A tryptophan on one helix of a bacterial DUF6933 domain-containing protein offers a broad aromatic face to an 82-residue minibinder. All structures and binding outcomes here are computed, and none has been measured.

Target: MIIRLSKKMAVKIKENSLSQMEPASDPILDWHAHLFTHNRVQYVMVSHSTTLFSIFFHGQGVTDFNAFFKRMTSMLSQVCTDLGIGDFYEKAVAPNTGSVQLAKAQDKKIIGSMNDNINQAKWLLEDGDLSPYDLNFKVNKNLLSMLKYDSPEERFLALAGKPVLRLWVNKEKV

Starting binder: DEEFKKKLKELKEEYKKLPKNVTNKEELEKFQEFMHKVKKELKVVEKSGSEEQRQEYRKLLDKMRKQLFKIYRRLLRLKKRR

Modelled complex:
Amino acid sequence: MIIRLSKKMAVKIKENSLSQMEPASDPILDWHAHLFTHNRVQYVMVSHSTTLFSIFFHGQGVTDFNAFFKRMTSMLSQVCTDLGIGDFYEKAVAPNTGSVQLAKAQDKKIIGSMNDNINQAKWLLEDGDLSPYDLNFKVNKNLLSMLKYDSPEERFLALAGKPVLRLWVNKEKV
Amino acid sequence: DEEFKKKLKELKEEYKKLPKNVTNKEELEKFQEFMHKVKKELKVVEKSGSEEQRQEYRKLLDKMRKQLFKIYRRLLRLKKRR
């Protein structure tokens, strides 16, 4: 698994002198992590590199890799379970959590898209009294130009083999 | 196929009627709901429309996405101003 850290994220968990790495051969194993602040509270955003599917958690106490990765995997597992893809997490993600490589985040399109989603995240945190967990069910529904106006949630569910049924024939014709 | 062009024109007219200065959650939700409506039509055009029609729908969605992020920044500023 490759986790690509922004400069701010790398400094936060004391992981300096990171180098570039080639894309992971399995797209599900390539992630970006970024740090942002809202109302003096730090938050971590972890986004899947090809779908921009994102998870959010508090940055307080996230000061080394072990603290970061424990929160990342816990949040990702929980969000996958709530989306009905817990089995996908256990088969495709969980077996690869024992072999993690940290890399430098350099893809400006991915970082730029993450920053755009952070604007919505900040609005949701300010307006709705929402937790970082709650963000995962709103931010991942954004329609992104990078995804040809699919949402990160749609693209991530497609990787998990969860196609949305188009028609229910036994109820009504379409 | 000409039905897709007529539908796009109707969607563009409906977009012009949305509030230009979104100031509350209800107006934001209406904007988001309309954006998903346009996406639903793009999905239809991706399967059965021309590339020119697909590009017109994508252009409309890109305009709306850019405006949506401006709305978020504006609403954040309004909440912080006192």
């Amino acid at each position: 698994m490759i986790i690509r850290l922004s400069k701010k994220m790398a400094v936060k968990i004391k992981e300096n002198s990171l180098s570039q790495m080639e894309p992971a051969s399995d797209p599900i194993l390539d992630w970006h992590a970024h740090l942002f602040t809202h109302n003096r509270v730090q938050y971590v955003m972890v986004s899947h590199s090809t779908t921009l599917f994102s998870i959010f958690f508090h940055g307080q106490g996230v000061t080394d890799f072990n603290a970061f990765f424990k929160r990342m995997t816990s949040m990702l597992s929980q969000v996958c379970t709530d989306l009905g893809i817990g089995d996908f997490y256990e088969k495709a993600v969980a077996p690869n959590t024992g072999s993690v490589q940290l890399a430098k985040a350099q893809d400006k399109k991915i970082i730029g898209s993450m920053n755009d989603n952070i604007n919505q995240a900040k609005w949701l945190l300010e307006d709705g009294d929402l937790s970082p967990y709650d963000l995962n069910f709103k931010v991942n529904k954004n329609l992104l130009s990078m995804l040809k106006y699919d949402s990160p949630e749609e693209r991530f569910l497609a990787l998990a083999g969860k196609p949305v049924l188009r028609l229910w024939v036994n109820k009504e014709k379409v | 196929d000409e039905e897709f062009k007529k539908k796009l024109k109707e969607l563009k007219e409906e977009y012009k009627k949305l509030p230009k200065n979104v100031t509350n959650k209800e107006e934001l939700e209406k904007f988001q709901e309309f954006m998903h409506k346009v996406k639903k039509e793009l999905k239809v055009v991706e399967k059965s429309g021309s590339e020119e029609q697909r590009q017109e729908y994508r252009k409309l969605l890109d305009k709306m996405r850019k405006q949506l992020f401006k709305i978020y920044r504006r609403l954040l500023r309004l909440k912080k101003r006192r």

The binder's second and third helices form the interface. Its Leu28, Tyr72, Leu75, Leu76 and Lys79 surround the target's Trp123, while other side chains reach target Leu143 and Tyr149. Each design applies swaps to the best binder so far, the incumbent.

The first swap, K25R, replaces a second-helix lysine that grazes target Asp127. The predicted interface is about as good as the incumbent's. Arginine forms a salt bridge with Asp127, but exposed ion pairs often gain little over hydration, and Lys25 stays.

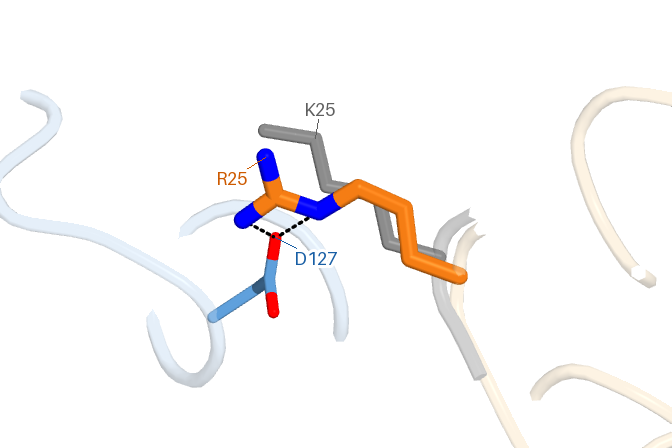
K25R beside target Asp127, with the old side chain gray, the new one orange and target residues blue. The close-ups each come from a single predicted structure, whose polar contacts are dashed; the text counts only contacts that most of the models share.

E33D shortens a second-helix glutamate with no lasting target contact. Predicted binding goes up, and this design becomes the incumbent. Asp33 hydrogen-bonds to target Asn170, while binder Glu29 gains contact with Asn170 and binder Gln32 with Trp168. The shorter side chain may let this stretch settle closer.

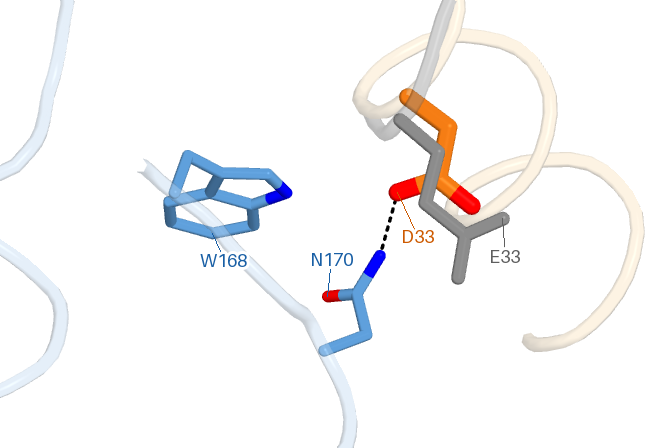
E33D with target Trp168 and Asn170.

H36Y/R58K changes a second-helix histidine lying against target Leu143 and Trp168, and a third-helix arginine against Tyr149. Affinity is estimated to be lower, so neither is kept. Both replacements retain those contacts, and Tyr36 hydrogen-bonds to the backbone of target Lys141. Losses elsewhere may outweigh this: binder Lys25 parts from Asp127, and Glu29 from Asn170.

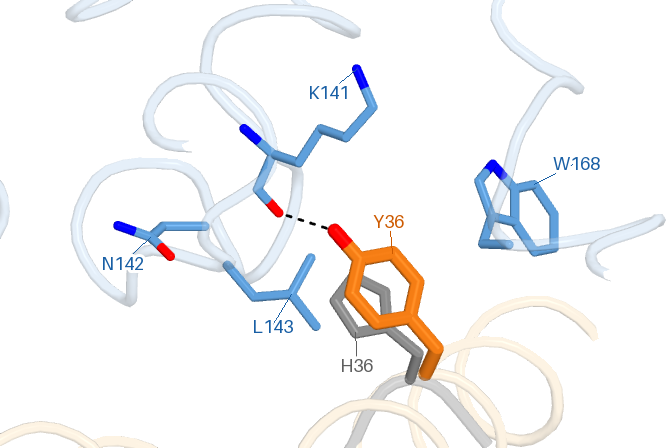
H36Y with target Lys141, Asn142, Leu143 and Trp168.

Q32A/L61I alters the binder's contacts with target Trp168 and Tyr149, respectively. The modelled complex seems far more loosely bound, and the pair is dropped. No reliable binding arrangement emerges. Alanine removes packing surface and branched isoleucine suits helices less well than leucine, so either could be responsible.

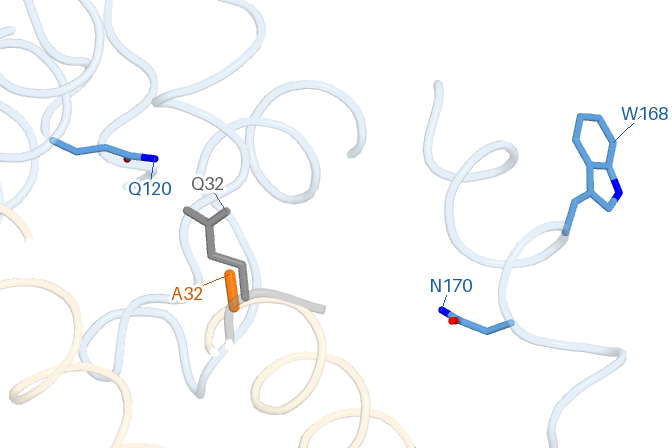
Q32A with target Gln120, Trp168 and Asn170.

L76Y replaces a third-helix leucine resting on target Lys122, Trp123 and Glu126. It is predicted to underperform the incumbent by a wide margin and is set aside. The model cannot place the binder with confidence, perhaps because the ring is too large for this arrangement.

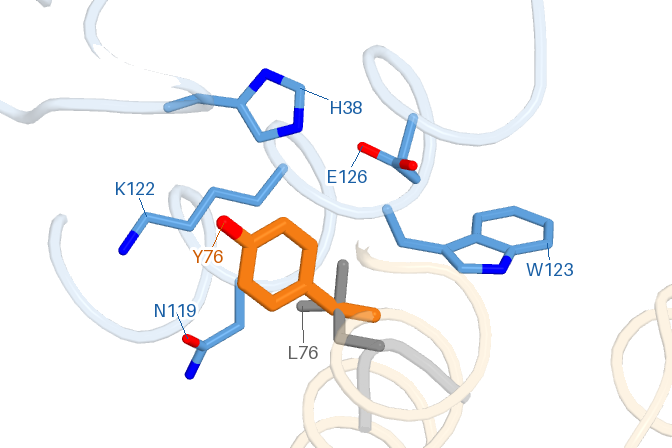
L76Y with target His38, Asn119, Lys122, Trp123 and Glu126.

Y72H/L75K changes two third-helix residues that touch target Trp123; Tyr72 also lies along Asn119 and Gln120, hydrogen-bonding to the latter. This binder is a much weaker predicted hit and is discarded. Its placement is uncertain too. A smaller ring and a new charge plausibly cover the tryptophan poorly, though their effects cannot be separated.

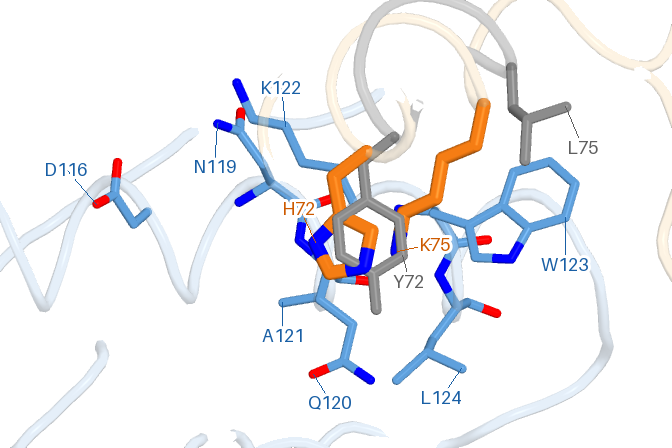
Y72H/L75K overlaid on the earlier pose, near target Asn119, Gln120 and Trp123.

L28H/L76Y combines the tyrosine swap with a change to the second-helix leucine on target Trp123. The predicted interface is better, and both swaps enter the incumbent. The binder shifts: His28 stays on Trp123, and Tyr76 rests against Lys122 with a hydrogen bond. Binder Val22 reaches Trp123, Lys25 pairs with Asp129, and Gln32 bonds to Asn142, while the Gln32–Trp168 and Glu29–Asn170 contacts disappear. Since L76Y fared badly alone, His28 seems to permit a pose that accommodates it.

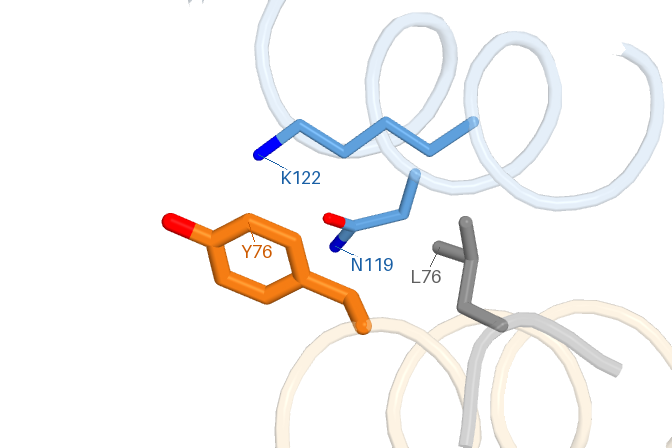
L76Y near target Asn119 and Lys122, with the earlier binder overlaid on the new pose.

R65Y/K79L replaces two third-helix residues, an arginine now against target Ser145 and a lysine paired with Glu126. Computed binding goes down, and the incumbent stands. Tyr65 spreads over Leu144, Ser145 and Tyr149, but Leu79 touches Glu126 without a salt bridge. Binder Arg82 takes up that pairing, while Arg58 loses Tyr149 and Arg73 loses Asp116. The added packing apparently fails to repay these disruptions.

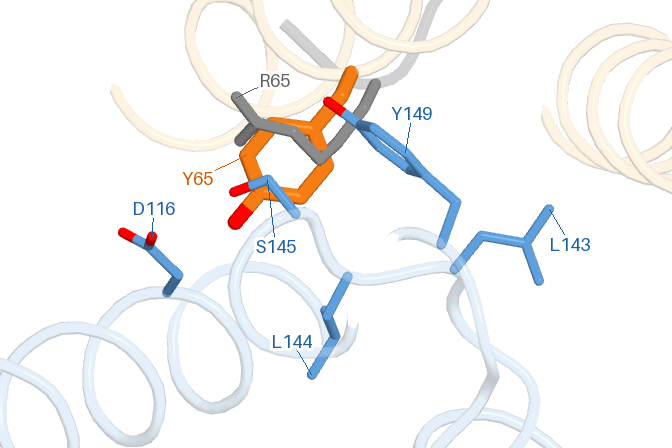
R65Y with target Asp116, Leu143, Leu144, Ser145 and Tyr149.

H36Y/L75N changes the histidine, now touching target Leu143 and bonded to the Lys141 backbone, and a leucine on Trp123. Estimated affinity is higher, and both are carried forward. Tyr36 preserves the histidine's contacts, Asn75 only brushes Trp123, and binder Tyr76 gains target His38. A smaller residue at 75 may let its neighbor settle, but neither swap is isolated, and H36Y earlier belonged to a losing pair.

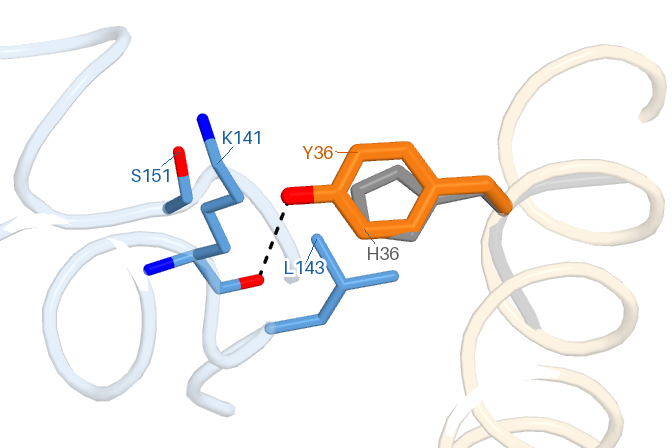
H36Y near target Lys141, Leu143 and Ser151, with the earlier binder overlaid on the new pose.

R58K/R65E replaces the arginines against target Tyr149 and Ser145. The modelled complex seems more tightly bound and becomes the incumbent. Lys58 remains on Tyr149, while Glu65 lies against Leu144 and hydrogen-bonds to both the backbone and side chain of Ser145. Binder Leu42 and Asp62 also gain packing on Tyr149. A carboxylate suits the loop's hydrogen-bond donors, a plausible reason, although both swaps share the result.

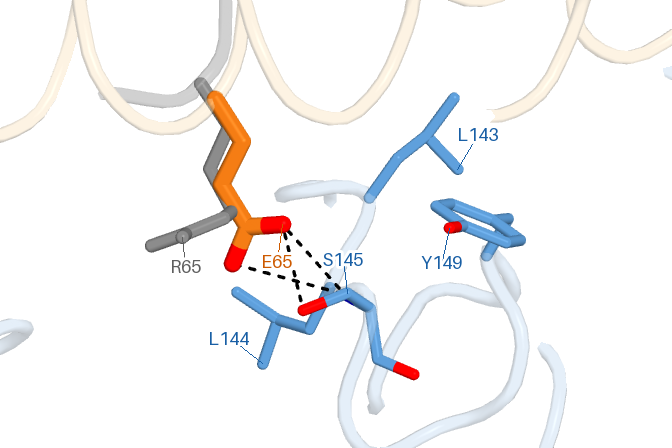
R65E with target Leu143, Leu144, Ser145 and Tyr149.

Q55K/K80R changes a third-helix glutamine and a lysine near the binder's end, neither in regular contact with the target. It is predicted to match the incumbent and is not adopted. Neither replacement engages the target, which probably explains the tie.

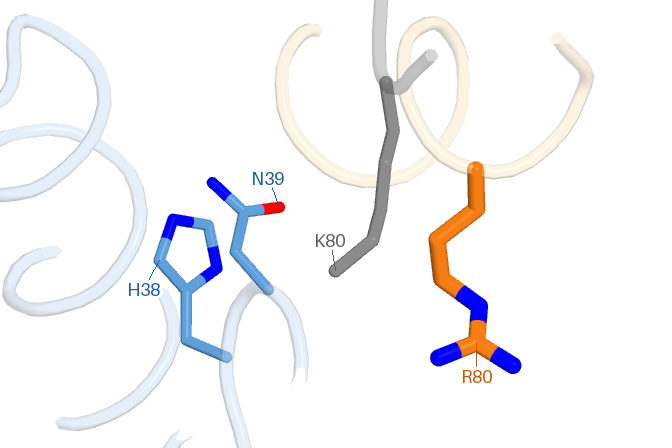
K80R with target His38 and Asn39.

N21T/Y72I alters a loop asparagine that makes no stable contact, and the tyrosine spanning target Asn119, Gln120 and Trp123. This is a far weaker predicted hit and is rejected. Thr21 remains unengaged, while Ile72 touches Asn119 and Gln120 but loses Trp123 and the hydrogen bond. Binder Val22 also leaves Trp123. The missing tyrosine is the likelier cause.

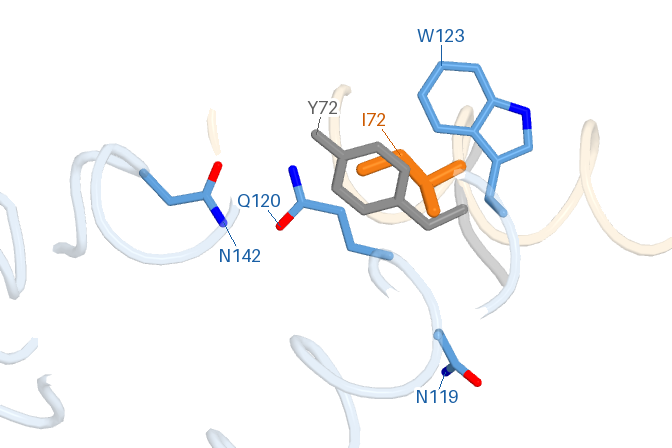
Y72I with target Asn119, Gln120, Trp123 and Asn142.

E29D/Q55K changes two helical residues that currently hold no target contact. The predicted interface is about equal, so the incumbent remains. Neither new side chain finds a steady partner, consistent with peripheral positions.

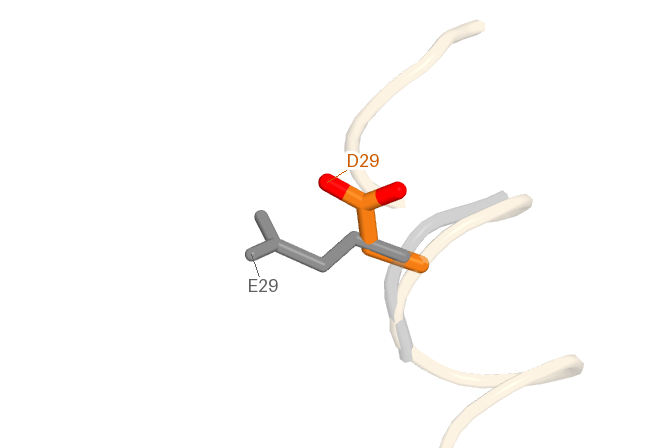
E29D, with no target residue near enough to draw.

M35Q/K47A replaces a second-helix methionine on target Leu143 and a loop lysine without a partner. Predicted binding stays put, and neither is retained. Gln35 only skims Leu143, and Ala47 stays unengaged. Binder Tyr36 and Lys39 may cover that leucine adequately.

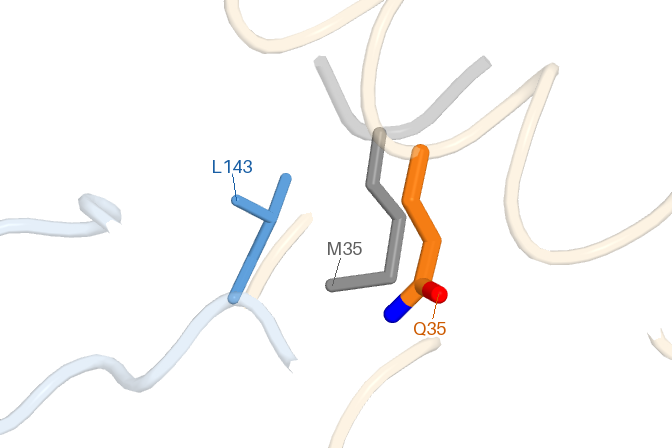
M35Q beside target Leu143.

Y72I alone removes the ring over target Asn119, Gln120 and Trp123, along with its hydroxyl. Estimated affinity is far lower, and Tyr72 stays. Isoleucine touches Gln120 and Trp123 but loses Asn119 and the hydrogen bond. Binder His28 now bonds to Gln120, while the Lys43–Asp150 salt bridge breaks. Hydrophobic contact alone apparently cannot replace tyrosine's reach and polar tip.

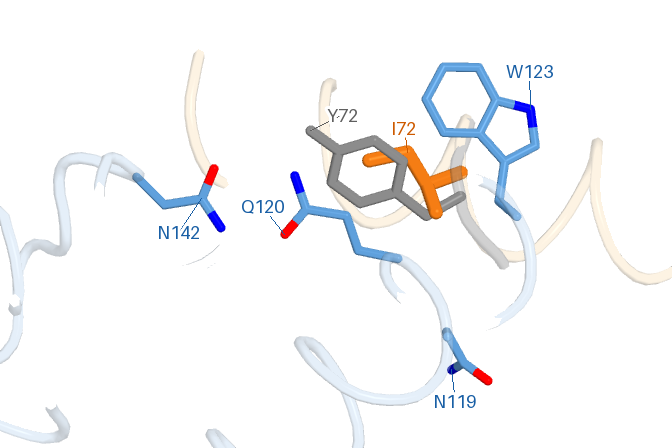
Y72I alone, with target Asn119, Gln120, Trp123 and Asn142.

N24T/Y72I pairs that same tyrosine swap with a change to a loop asparagine at the edge of target Trp123. The modelled complex seems more loosely bound and is passed over. Thr24 also just grazes Trp123, and Ile72 loses both that residue and the bond to Gln120. The contacts do not explain why the setback is smaller here.

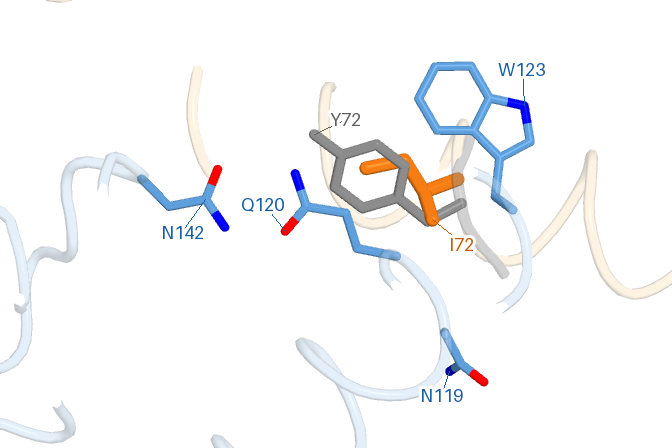
Y72I in the N24T/Y72I design, with target Asn119, Gln120, Trp123 and Asn142.

N24T/M35Q changes the asparagine bordering target Trp123 and the methionine on Leu143. It is expected to perform like the incumbent, which is retained. Both replacements touch their partners only lightly, again suggesting that methionine is dispensable.

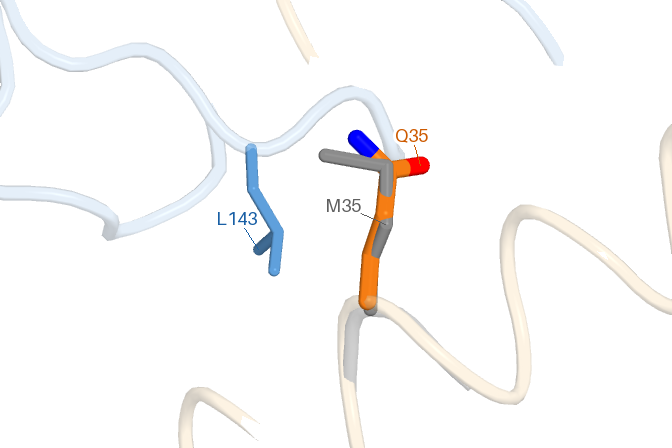
M35Q in the N24T/M35Q design, beside target Leu143.

E29D alone shortens a second-helix glutamate with no persistent partner. The binder is a comparable predicted hit, and Glu29 stays. Asp29 forms a salt bridge with target Lys138, but it was absent with E29D/Q55K and may be too marginal to matter.

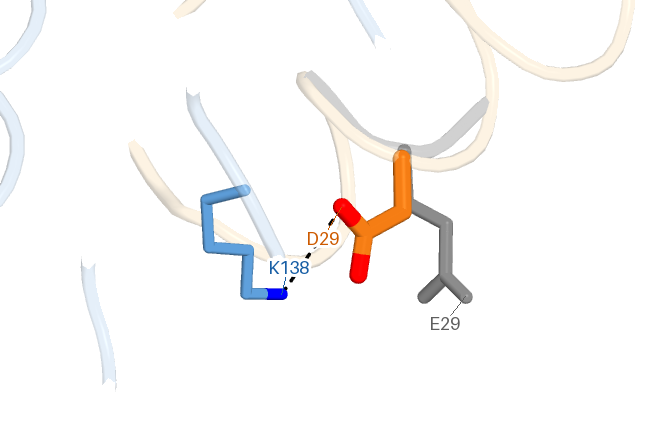
E29D beside target Lys138.

The best design is thus the one reached with R58K/R65E, carrying L28H/E33D/H36Y/R58K/R65E/L75N/L76Y overall. It has a confidently modelled interface and is predicted to bind far better than the starting binder.

Final binder: DEEFKKKLKELKEEYKKLPKNVTNKEEHEKFQDFMYKVKKELKVVEKSGSEEQRQEYKKLLDKMEKQLFKIYRRNYRLKKRR

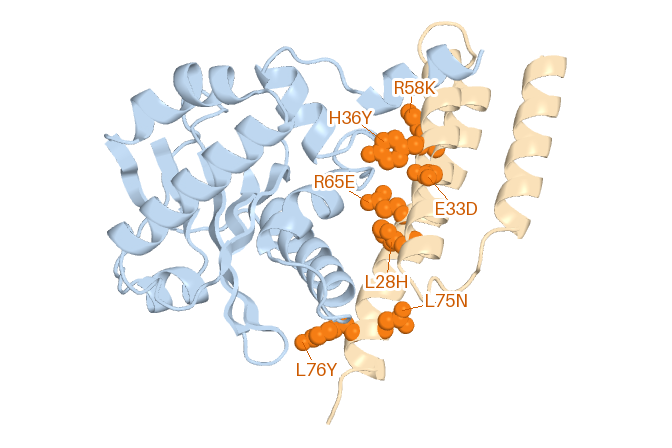
The final complex, with the target pale blue, the binder pale orange and side chains changed from the start shown as orange spheres.

The predictions favor, most clearly, tyrosine at binder position 72, covering target Asn119, Gln120 and Trp123 and hydrogen-bonding to Gln120. Binder Val22, His28 and Asn75 complete the cover on Trp123. Tyr76 suits target His38 and Lys122, but was favored only alongside His28. Asp33 helped early, although it holds no final contact.

Along the target's loop, the favored designs place Tyr36 on Leu143 and the Lys141 backbone, Gln32 at Asn142, and a hydrogen-bond acceptor, Glu65, at Ser145. Binder Leu42, Lys58, Leu61 and Asp62 enclose target Tyr149. Binder lysines meet the acidic rim: Lys25 pairs with Asp127 and Asp129, Lys39 with Asp150 and Glu154, and Lys43 with Asp150.

The predictions argue against isoleucine at 72, and against Y72H/L75K, Q32A/L61I and R65Y/K79L as tested. They are largely indifferent to the swaps tried at 29, 35, 47, 55 and 80, and give little reward for an extra salt bridge at the edge.